# Changing a nanobody against a Bacteroides BACON domain protein

The target was a BACON domain-containing protein from Bacteroides, possibly just one domain of it: MTYLKYILLTLITCLALSSCSNEDESVNYKPEPSPFSVKVNENTTVGAAATQITATITAGTDGWWIDVPTGSWCGFNAAVTSYTIYGSGNKTITIYIAANKTGESRTQTVTFHPTFGLAPVTVTIIQGA

The starting binder was a nanobody of 120 residues: QVQLQESGGGLVQPGGSLRLSCTASESISSIKLVGWYRQISGKERELVARIYIKDGRTDYSDSVKGRFTITRDNTKNTVYLQMNSLKRGDTAVYYCNALFFVGRLPATIWGQGTQVTVSS

The predicted pose of the binder on its target:
């Protein structure tokens, strides 16, 4: 394919023009997105004890990443010290929930980020006292 | 290939300040998330601060809130960690990490690390 030639010319031209112009939009990086959905497999309202829930991501062949705020009581490892994971395609992931020792109900959003400009999906977890 | 270069580590007295830099070899606009991690000797790496490249949101671990600030300069493909009011417990190797996509697939990359030592 001749795209390598065009990429090299585009890079040289972009350096001469004060900003990376229309060539900054890599020709091969604007594909049609796969549909993106998230299904939570358990109740998102949970009791005070440490527990876990799972969510199934449907993304075709597309990549995604998932996050909670740093230091959250929800996370992506059993110690609840992993606040970001990533992957691609269809996958079931585990959200680990630390025991609630605050004495009050608490709420955390988990954000699932697709790629290619699709809107994020949020899941809200409520943990009782 | 995206590469990350950290700099700005060093020796500082308690209460002092340092600014770390993490420079990407390619446009930072292709990166989704940049995080600063640290590894205290004998412990696992832990997330300290991160910045979401699309909207500029930041968050911090409890141990550094109010003392550390993560910022971004898109014109230099660089993310900074301003560390103020440093404590002996902040002594660690600091790494930056970037989450980005190659086409449809996610990837991460780590910098080589920069040592921060807080001692009197």
């Amino acid at each position: 394919m001749t795209y390598l030639k065009y990429i090299l010319l585009t890079l040289i031209t972009c350096l001469a023009l004060s900003s990376c112009s229309n060539e900054d939009e890599s020709v091969n990086y604007k594909p049609e997105p796969s549909p993106f959905s998230v299904k939570v497999n358990e109740n998102t309202t949970v009791g005070a004890a440490a527990t876990q829930i799972t969510a199934t991501i449907t993304a075709g062949t597309d990549g995604w990443w998932i996050d909670v705020p740093t230091g959250s009581w929800c996370g992506f490892n059993a110690a609840v010290t992993s606040y970001t994971i990533y992957g691609s395609g269809n996958k079931t992931i585990t959200i680990y929930i630390a025991a609630n020792k605050t004495g009050e109900s608490r709420t955390q959003t988990v954000t699932f980020h697709p790629t290619f400009g699709l809107a994020p999906v949020t899941v809200t977890i409520i943990q009782g006292a | 290939q995206v590469q990350l270069q950290e700099s700005g580590g060093g020796l500082v007295q308690p209460g002092g300040s340092l600014r770390l830099s993490c420079t990407a070899s390619e446009s930072i606009s292709s990166i989704k998330l940049v995080g600063w991690y640290r590894q205290i000797s004998g412990k696992e790496r832990e997330l300290v601060a991160r910045i979401y490249i699309k909207d500029g949101r930041t968050d911090y671990s409890d141990s550094v809130k109010g003392r550390f600030t993560i910022t971004r300069d898109n014109t230099k493909n660089t993310v900074y960690l301003q560390m103020n009011s440093l404590k002996r417990g902040d002594t660690a190797v600091y790494y930056c990490n970037a989450l980005f996509f190659v086409g449809r697939l996610p990837a991460t990359i780590w910098g080589q690390g920069t040592q921060v030592t807080v001692s009197s």

Positions are numbered sequentially along each chain, not by an antibody scheme. All structures and binding effects here are computed predictions, so experiments might tell a different story.

The site centered on the target's W65 and Y86, aromatic residues on beta strands, with acidic D62 and D67 nearby. In the starting nanobody, K32 and L33 from the first binding loop, CDR1, lay against W65. CDR2 met the target around D67 and T70, while CDR3 spread over W65 and Y86 and reached the loops holding D62 and T115.

## Design 1: A to S at position 107

Our model suggested that changing A to S at position 107, in CDR3, enhanced recognition of the target. The alanine had made no lasting contact, and the serine only grazed the target's Y86. A small hydroxyl group may suit the edge of an interface, but so light a touch hardly explains the gain. This design became the running best.

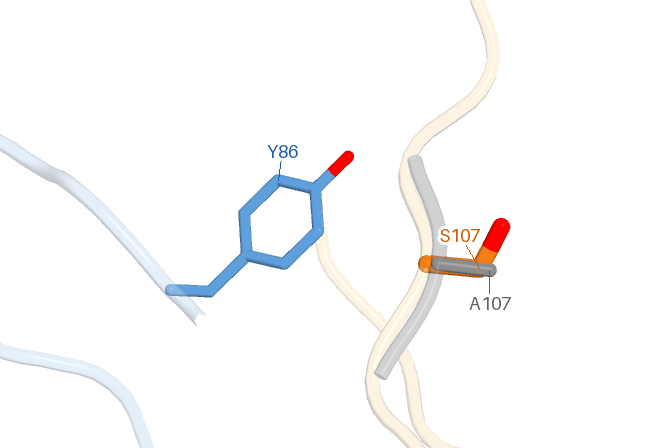
A to S at position 107 beside the target's Y86, with the old side chain in gray, the new one in orange and the target in blue. Each close-up shows one of several predicted models, with close polar atoms joined by dashes; the description keeps to bonds found in a majority of the models.

## Design 2: R to T at position 50 and L to V at position 99

The predicted binding verdict for R to T at position 50 with L to V at position 99: greatly worsened. In CDR2, R50 had formed a salt bridge with the target's D67 and hydrogen bonds to T70, T84 and the backbone of V68 and Y83. In CDR3, L99 had rested on the target's W65 and Y86.

The variant could not be placed reliably on the target. Both replacements are shorter and threonine has no charge, so either could have been responsible.

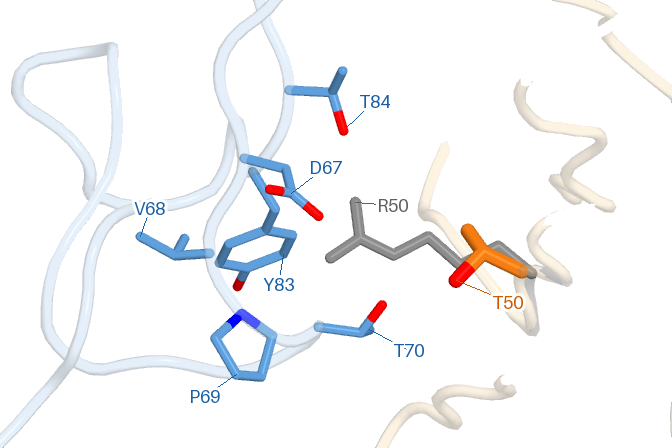
R to T at position 50, overlaid on the earlier pose, with target residues including D67, T70 and T84.

## Design 3: F to R at position 101

Scoring the change of F to R at position 101 pointed to much poorer predicted binding. This CDR3 ring had nestled against the target's G63, W64, W65 and T115, and with arginine no dependable binding arrangement emerged. In these surroundings, a flexible, charged chain probably could not replace the packing of a flat, nonpolar ring.

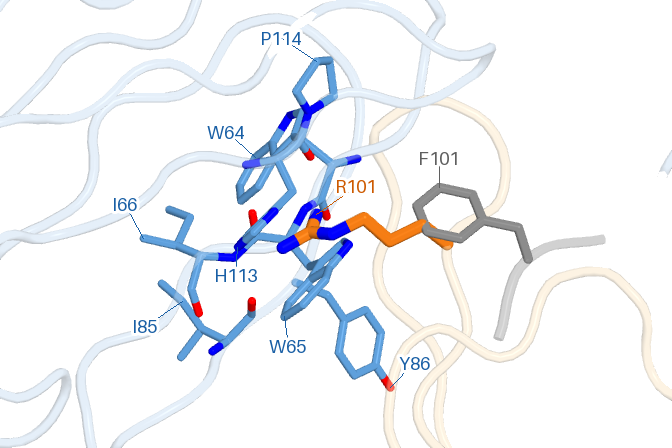
F to R at position 101, overlaid on the earlier pose, with target residues including W64, W65 and Y86.

## Design 4: S to W at position 107

For the binder carrying S to W at position 107, predicted association was disfavored relative to the running best. Serine's faint touch on the target's Y86 disappeared, and tryptophan found no stable partner. The bulky ring seemed to add nonpolar surface with nothing to cover, and S107 stayed.

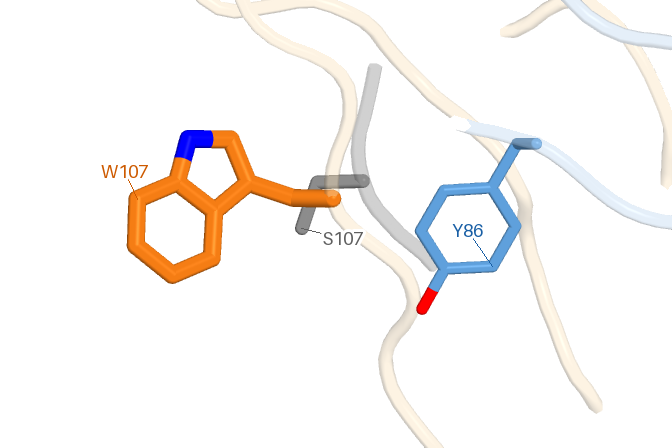
S to W at position 107, shown with the target's Y86.

## Design 5: K to N at position 32

Our model suggested that K to N at position 32 severely hindered recognition. The CDR1 lysine had leaned on the target's W65, whereas the asparagine variant had no trustworthy placement. Lysine has a long hydrocarbon stem that can lie along an aromatic ring, and short, polar asparagine probably offered too little of that surface.

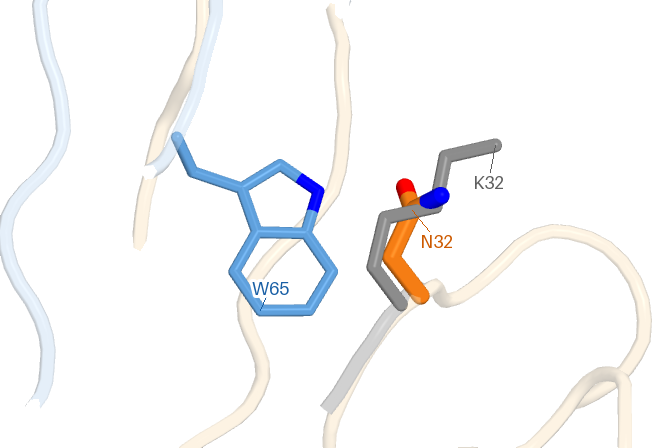
K to N at position 32, shown with the target's W65.

## Design 6: Y to K at position 52 and P to K at position 106

With Y to K at position 52 and P to K at position 106, the computed verdict was far worse binding. Y52 in CDR2 had touched the target's W65 and D67 and hydrogen-bonded to the latter. P106 in CDR3 had fitted against the target's G63, Y86 and G87.

The new complex was too uncertain to interpret. Replacing rings with flexible, charged chains may have loosened the packing at either position.

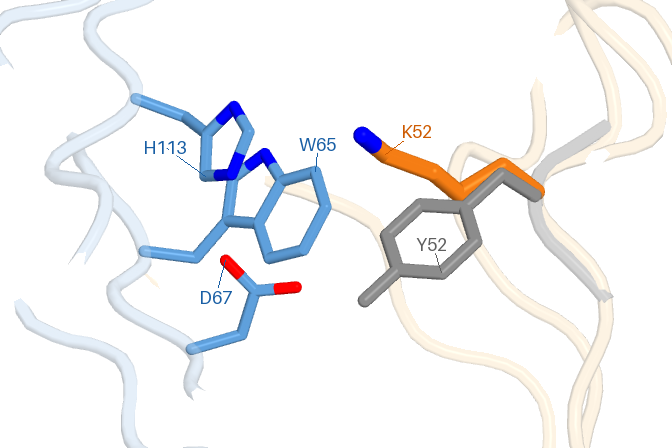
Y to K at position 52, overlaid on the earlier pose, with the target's W65, D67 and H113.

## Design 7: S to H at position 29 and P to W at position 106

Evaluating S to H at position 29 together with P to W at position 106 gave much weaker predicted binding. S29 in CDR1 had no persistent target contact, while P106 sat close to the target's G63, Y86 and G87.

No reliable placement was found. Tryptophan may have been too large for proline's spot, or the loop may have missed proline's stiffness, though the histidine cannot be ruled out.

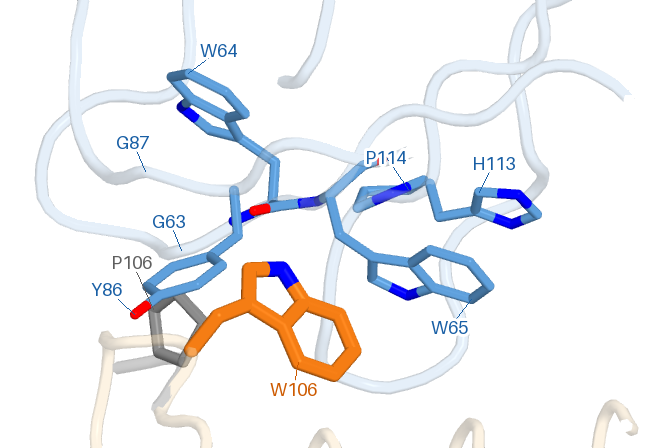
P to W at position 106, overlaid on the earlier pose, with target residues including G63, Y86 and G87.

## Design 8: L to M at position 99 and L to I at position 105

For the binder carrying L to M at position 99 and L to I at position 105, modelled association was strongly disfavored. Of these CDR3 leucines, L99 had spanned the target's W65 and Y86, and L105 had only brushed T61 and S88.

Both swaps preserved nonpolar character, yet the binder's position became uncertain. Shape may therefore have mattered, since methionine is unbranched and isoleucine branches closer to the backbone.

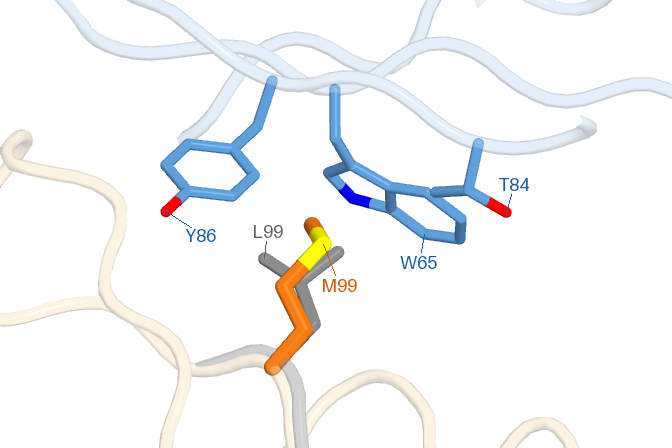
L to M at position 99, overlaid on the earlier pose, with the target's W65, T84 and Y86.

## Design 9: F to L at position 101

The model indicated that F to L at position 101 greatly hindered recognition, and it gave no convincing complex. Leucine is nonpolar but lacks the broad face that phenylalanine had presented to the target's G63, W64, W65 and T115. With its neighbors unchanged, the smaller residue probably left this patch poorly covered.

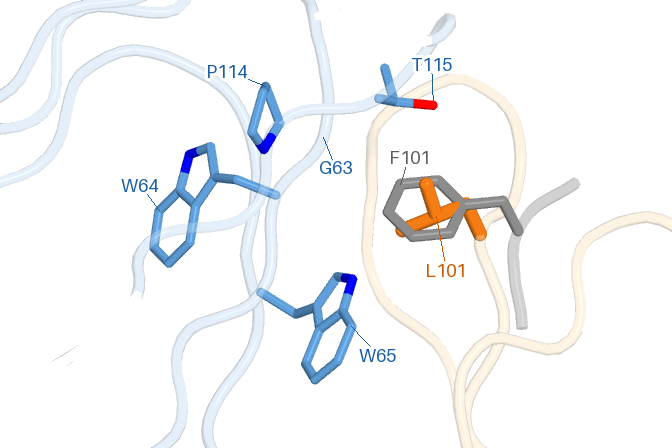
F to L at position 101, overlaid on the earlier pose, with target residues including G63, W65 and T115.

## Design 10: K to L at position 32 and P to F at position 106

The predicted verdict on K to L at position 32 plus P to F at position 106: binding worsened sharply. K32 had lain on the target's W65, and P106 against G63, Y86 and G87. What their replacements touched could not be established.

As in designs 6 and 7, a large drop accompanied the loss of P106. That hints at a role for proline, but each of these designs carried a second change.

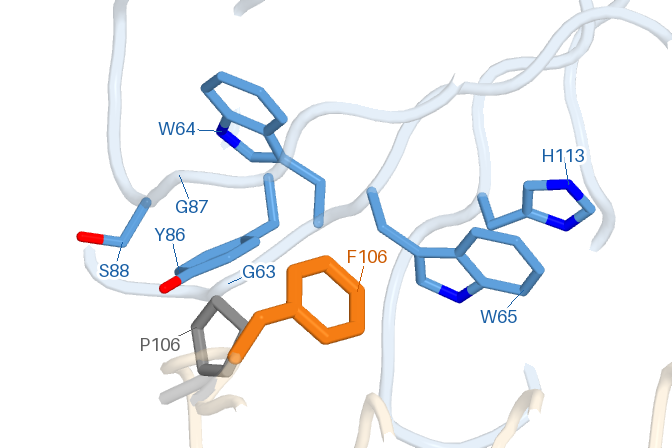
P to F at position 106, overlaid on the earlier pose, with target residues including G63, Y86 and G87.

## Design 11: Y to M at position 52

Scoring Y to M at position 52 suggested poorer modelled binding, with no well-defined placement. Methionine removed both the ring that had met the target's W65 and the hydroxyl available to bond with D67. This design alone could not tell which loss mattered more.

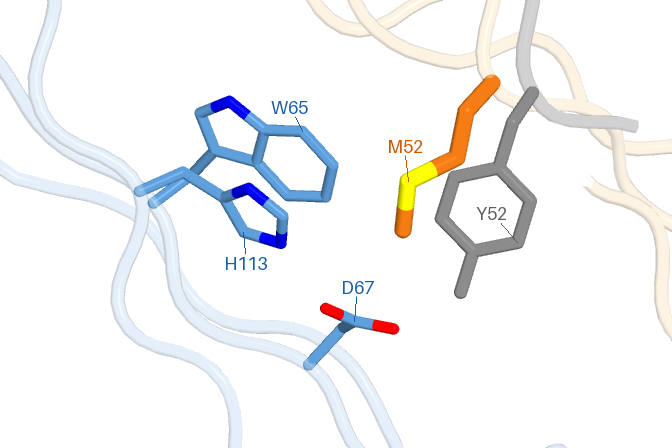
Y to M at position 52, shown with the target's W65, D67 and H113.

## Design 12: D to L at position 59 and R to N at position 104

With D to L at position 59 and R to N at position 104, predicted association fell far below the running best. D59 in CDR2 had hydrogen-bonded to the side chain and backbone of the target's T70. R104 in CDR3 had made a salt bridge with the target's D62, rested on F116 and bonded backbone to backbone with G63.

The variant's contacts were unresolved. Leucine's side chain cannot hydrogen-bond and asparagine cannot form a salt bridge, so either change may have removed a polar anchor.

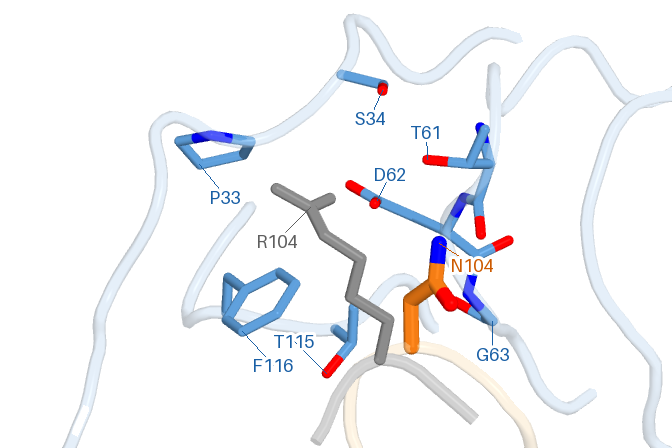
R to N at position 104, overlaid on the earlier pose, with target residues including D62, G63 and F116.

## Design 13: Y to F at position 52 and T to E at position 108

Our model suggested that Y to F at position 52 with T to E at position 108 enhanced recognition. F52 gave up the hydrogen bond to the target's D67 but still pressed against W65 and D67. In CDR3, E108 touched and hydrogen-bonded to the target's Y86, just as threonine had.

Read alongside design 11, this suggests that the ring at 52 mattered more than its hydroxyl. The contacts do not explain the gain, and neither change can be credited alone. Both joined S107 in the running best.

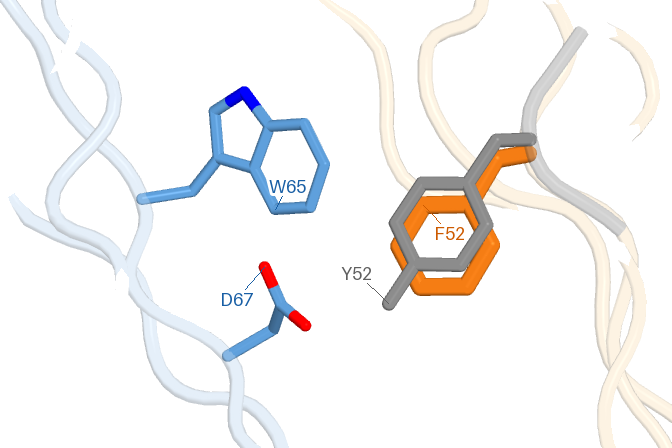
Y to F at position 52, shown with the target's W65 and D67.

## Design 14: F to R at position 101

For F to R at position 101, now in the binder with F52 and E108, the computed verdict was much worse binding. The ring's fit against the target's G63, W64, W65 and T115 was gone, and no reliable arrangement replaced it. The changes at 52 and 108 apparently did not compensate.

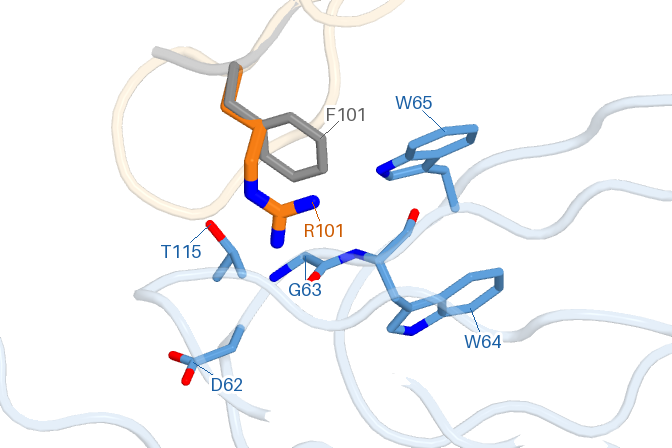
F to R at position 101, overlaid on the earlier pose, with target residues including D62, W65 and T115.

## Design 15: F to L at position 52 and E to K at position 108

Assessing F to L at position 52 with E to K at position 108 gave far poorer predicted binding. L52 still reached the target's W65 but no longer D67, and K108 lay on Y86 without the hydrogen bond.

Elsewhere, the binder's R50 lost its hydrogen bond to T70, and R104 lost its bond to the backbone of the target's E32. New packing of the binder's R50 on D67 and D59 on P69 evidently did not offset this. Either change may have shifted how the nanobody sat.

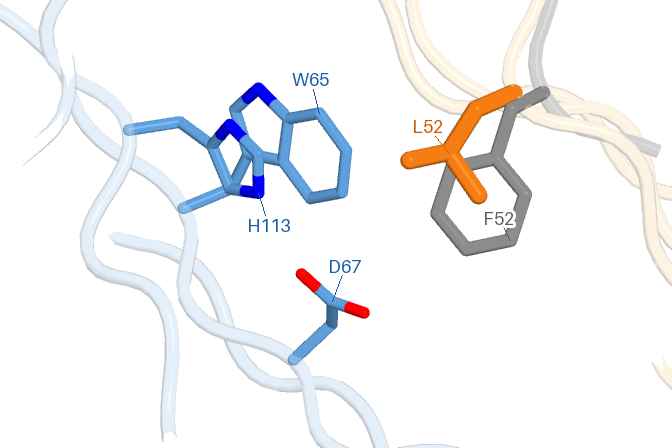
F to L at position 52, shown with the target's W65, D67 and H113.

## Design 16: K to F at position 32 and F to R at position 101

For the binder carrying K to F at position 32 and F to R at position 101, predicted association was favored over the running best. F32 kept lysine's contact with the target's W65 and extended to T115. R101 left G63, W64 and W65, but stayed against T115 and hydrogen-bonded to its backbone. The binder's R104 also gained a backbone hydrogen bond to T115, and P106 gained contact with G63 and T115.

This design differed from design 14 only at position 32, so F32 made the arginine acceptable. Plausibly, the CDR1 ring took over covering W65 and freed position 101 for a polar role. F32 was never tried without R101, and both changes were kept.

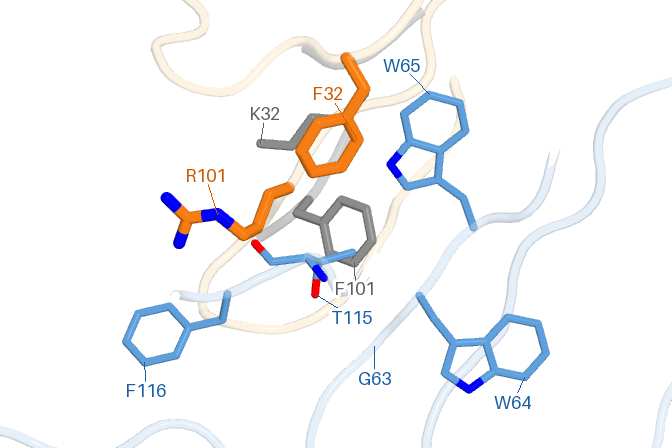
F to R at position 101 and K to F at position 32, with target residues including W65 and T115.

## The final design

Design 16 was the best overall, with a confidently modelled interface and far better predicted binding than the start. It carried F32, F52, R101, S107 and E108.

Its sequence was: QVQLQESGGGLVQPGGSLRLSCTASESISSIFLVGWYRQISGKERELVARIFIKDGRTDYSDSVKGRFTITRDNTKNTVYLQMNSLKRGDTAVYYCNALFRVGRLPSEIWGQGTQVTVSS

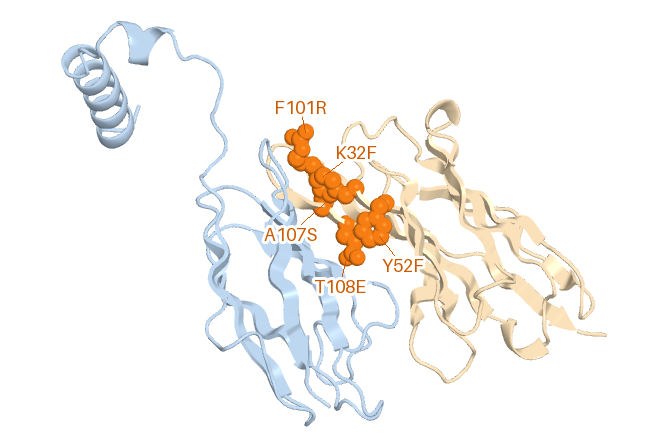
The final complex, with the target in pale blue, the binder in pale orange and side chains that differ from the start as orange spheres.

## What this target wants from a binder

The predictions favored aromatic packing around the target's W65, from a ring at binder position 52 and another at 101 or 32. They also favored designs retaining L99 across the target's W65 and Y86, and compact P106 beside G87. Near Y86, they preferred a small serine at 107 and a hydrogen-bond acceptor such as glutamate at 108.

Around that core, the best designs paired the binder's R50 with D67, R104 with D62 and D59 with T70. These positions, like 99, 106 and 108, were only changed alongside others, so their individual importance is inferred.

The predictions argued against shortening those arginines, putting bulky rings at 106 or 107, using asparagine at 32, or giving up the ring at 52. Removing the ring at 101 was favored only when position 32 supplied another, so residues sharing this patch of the target are best considered together.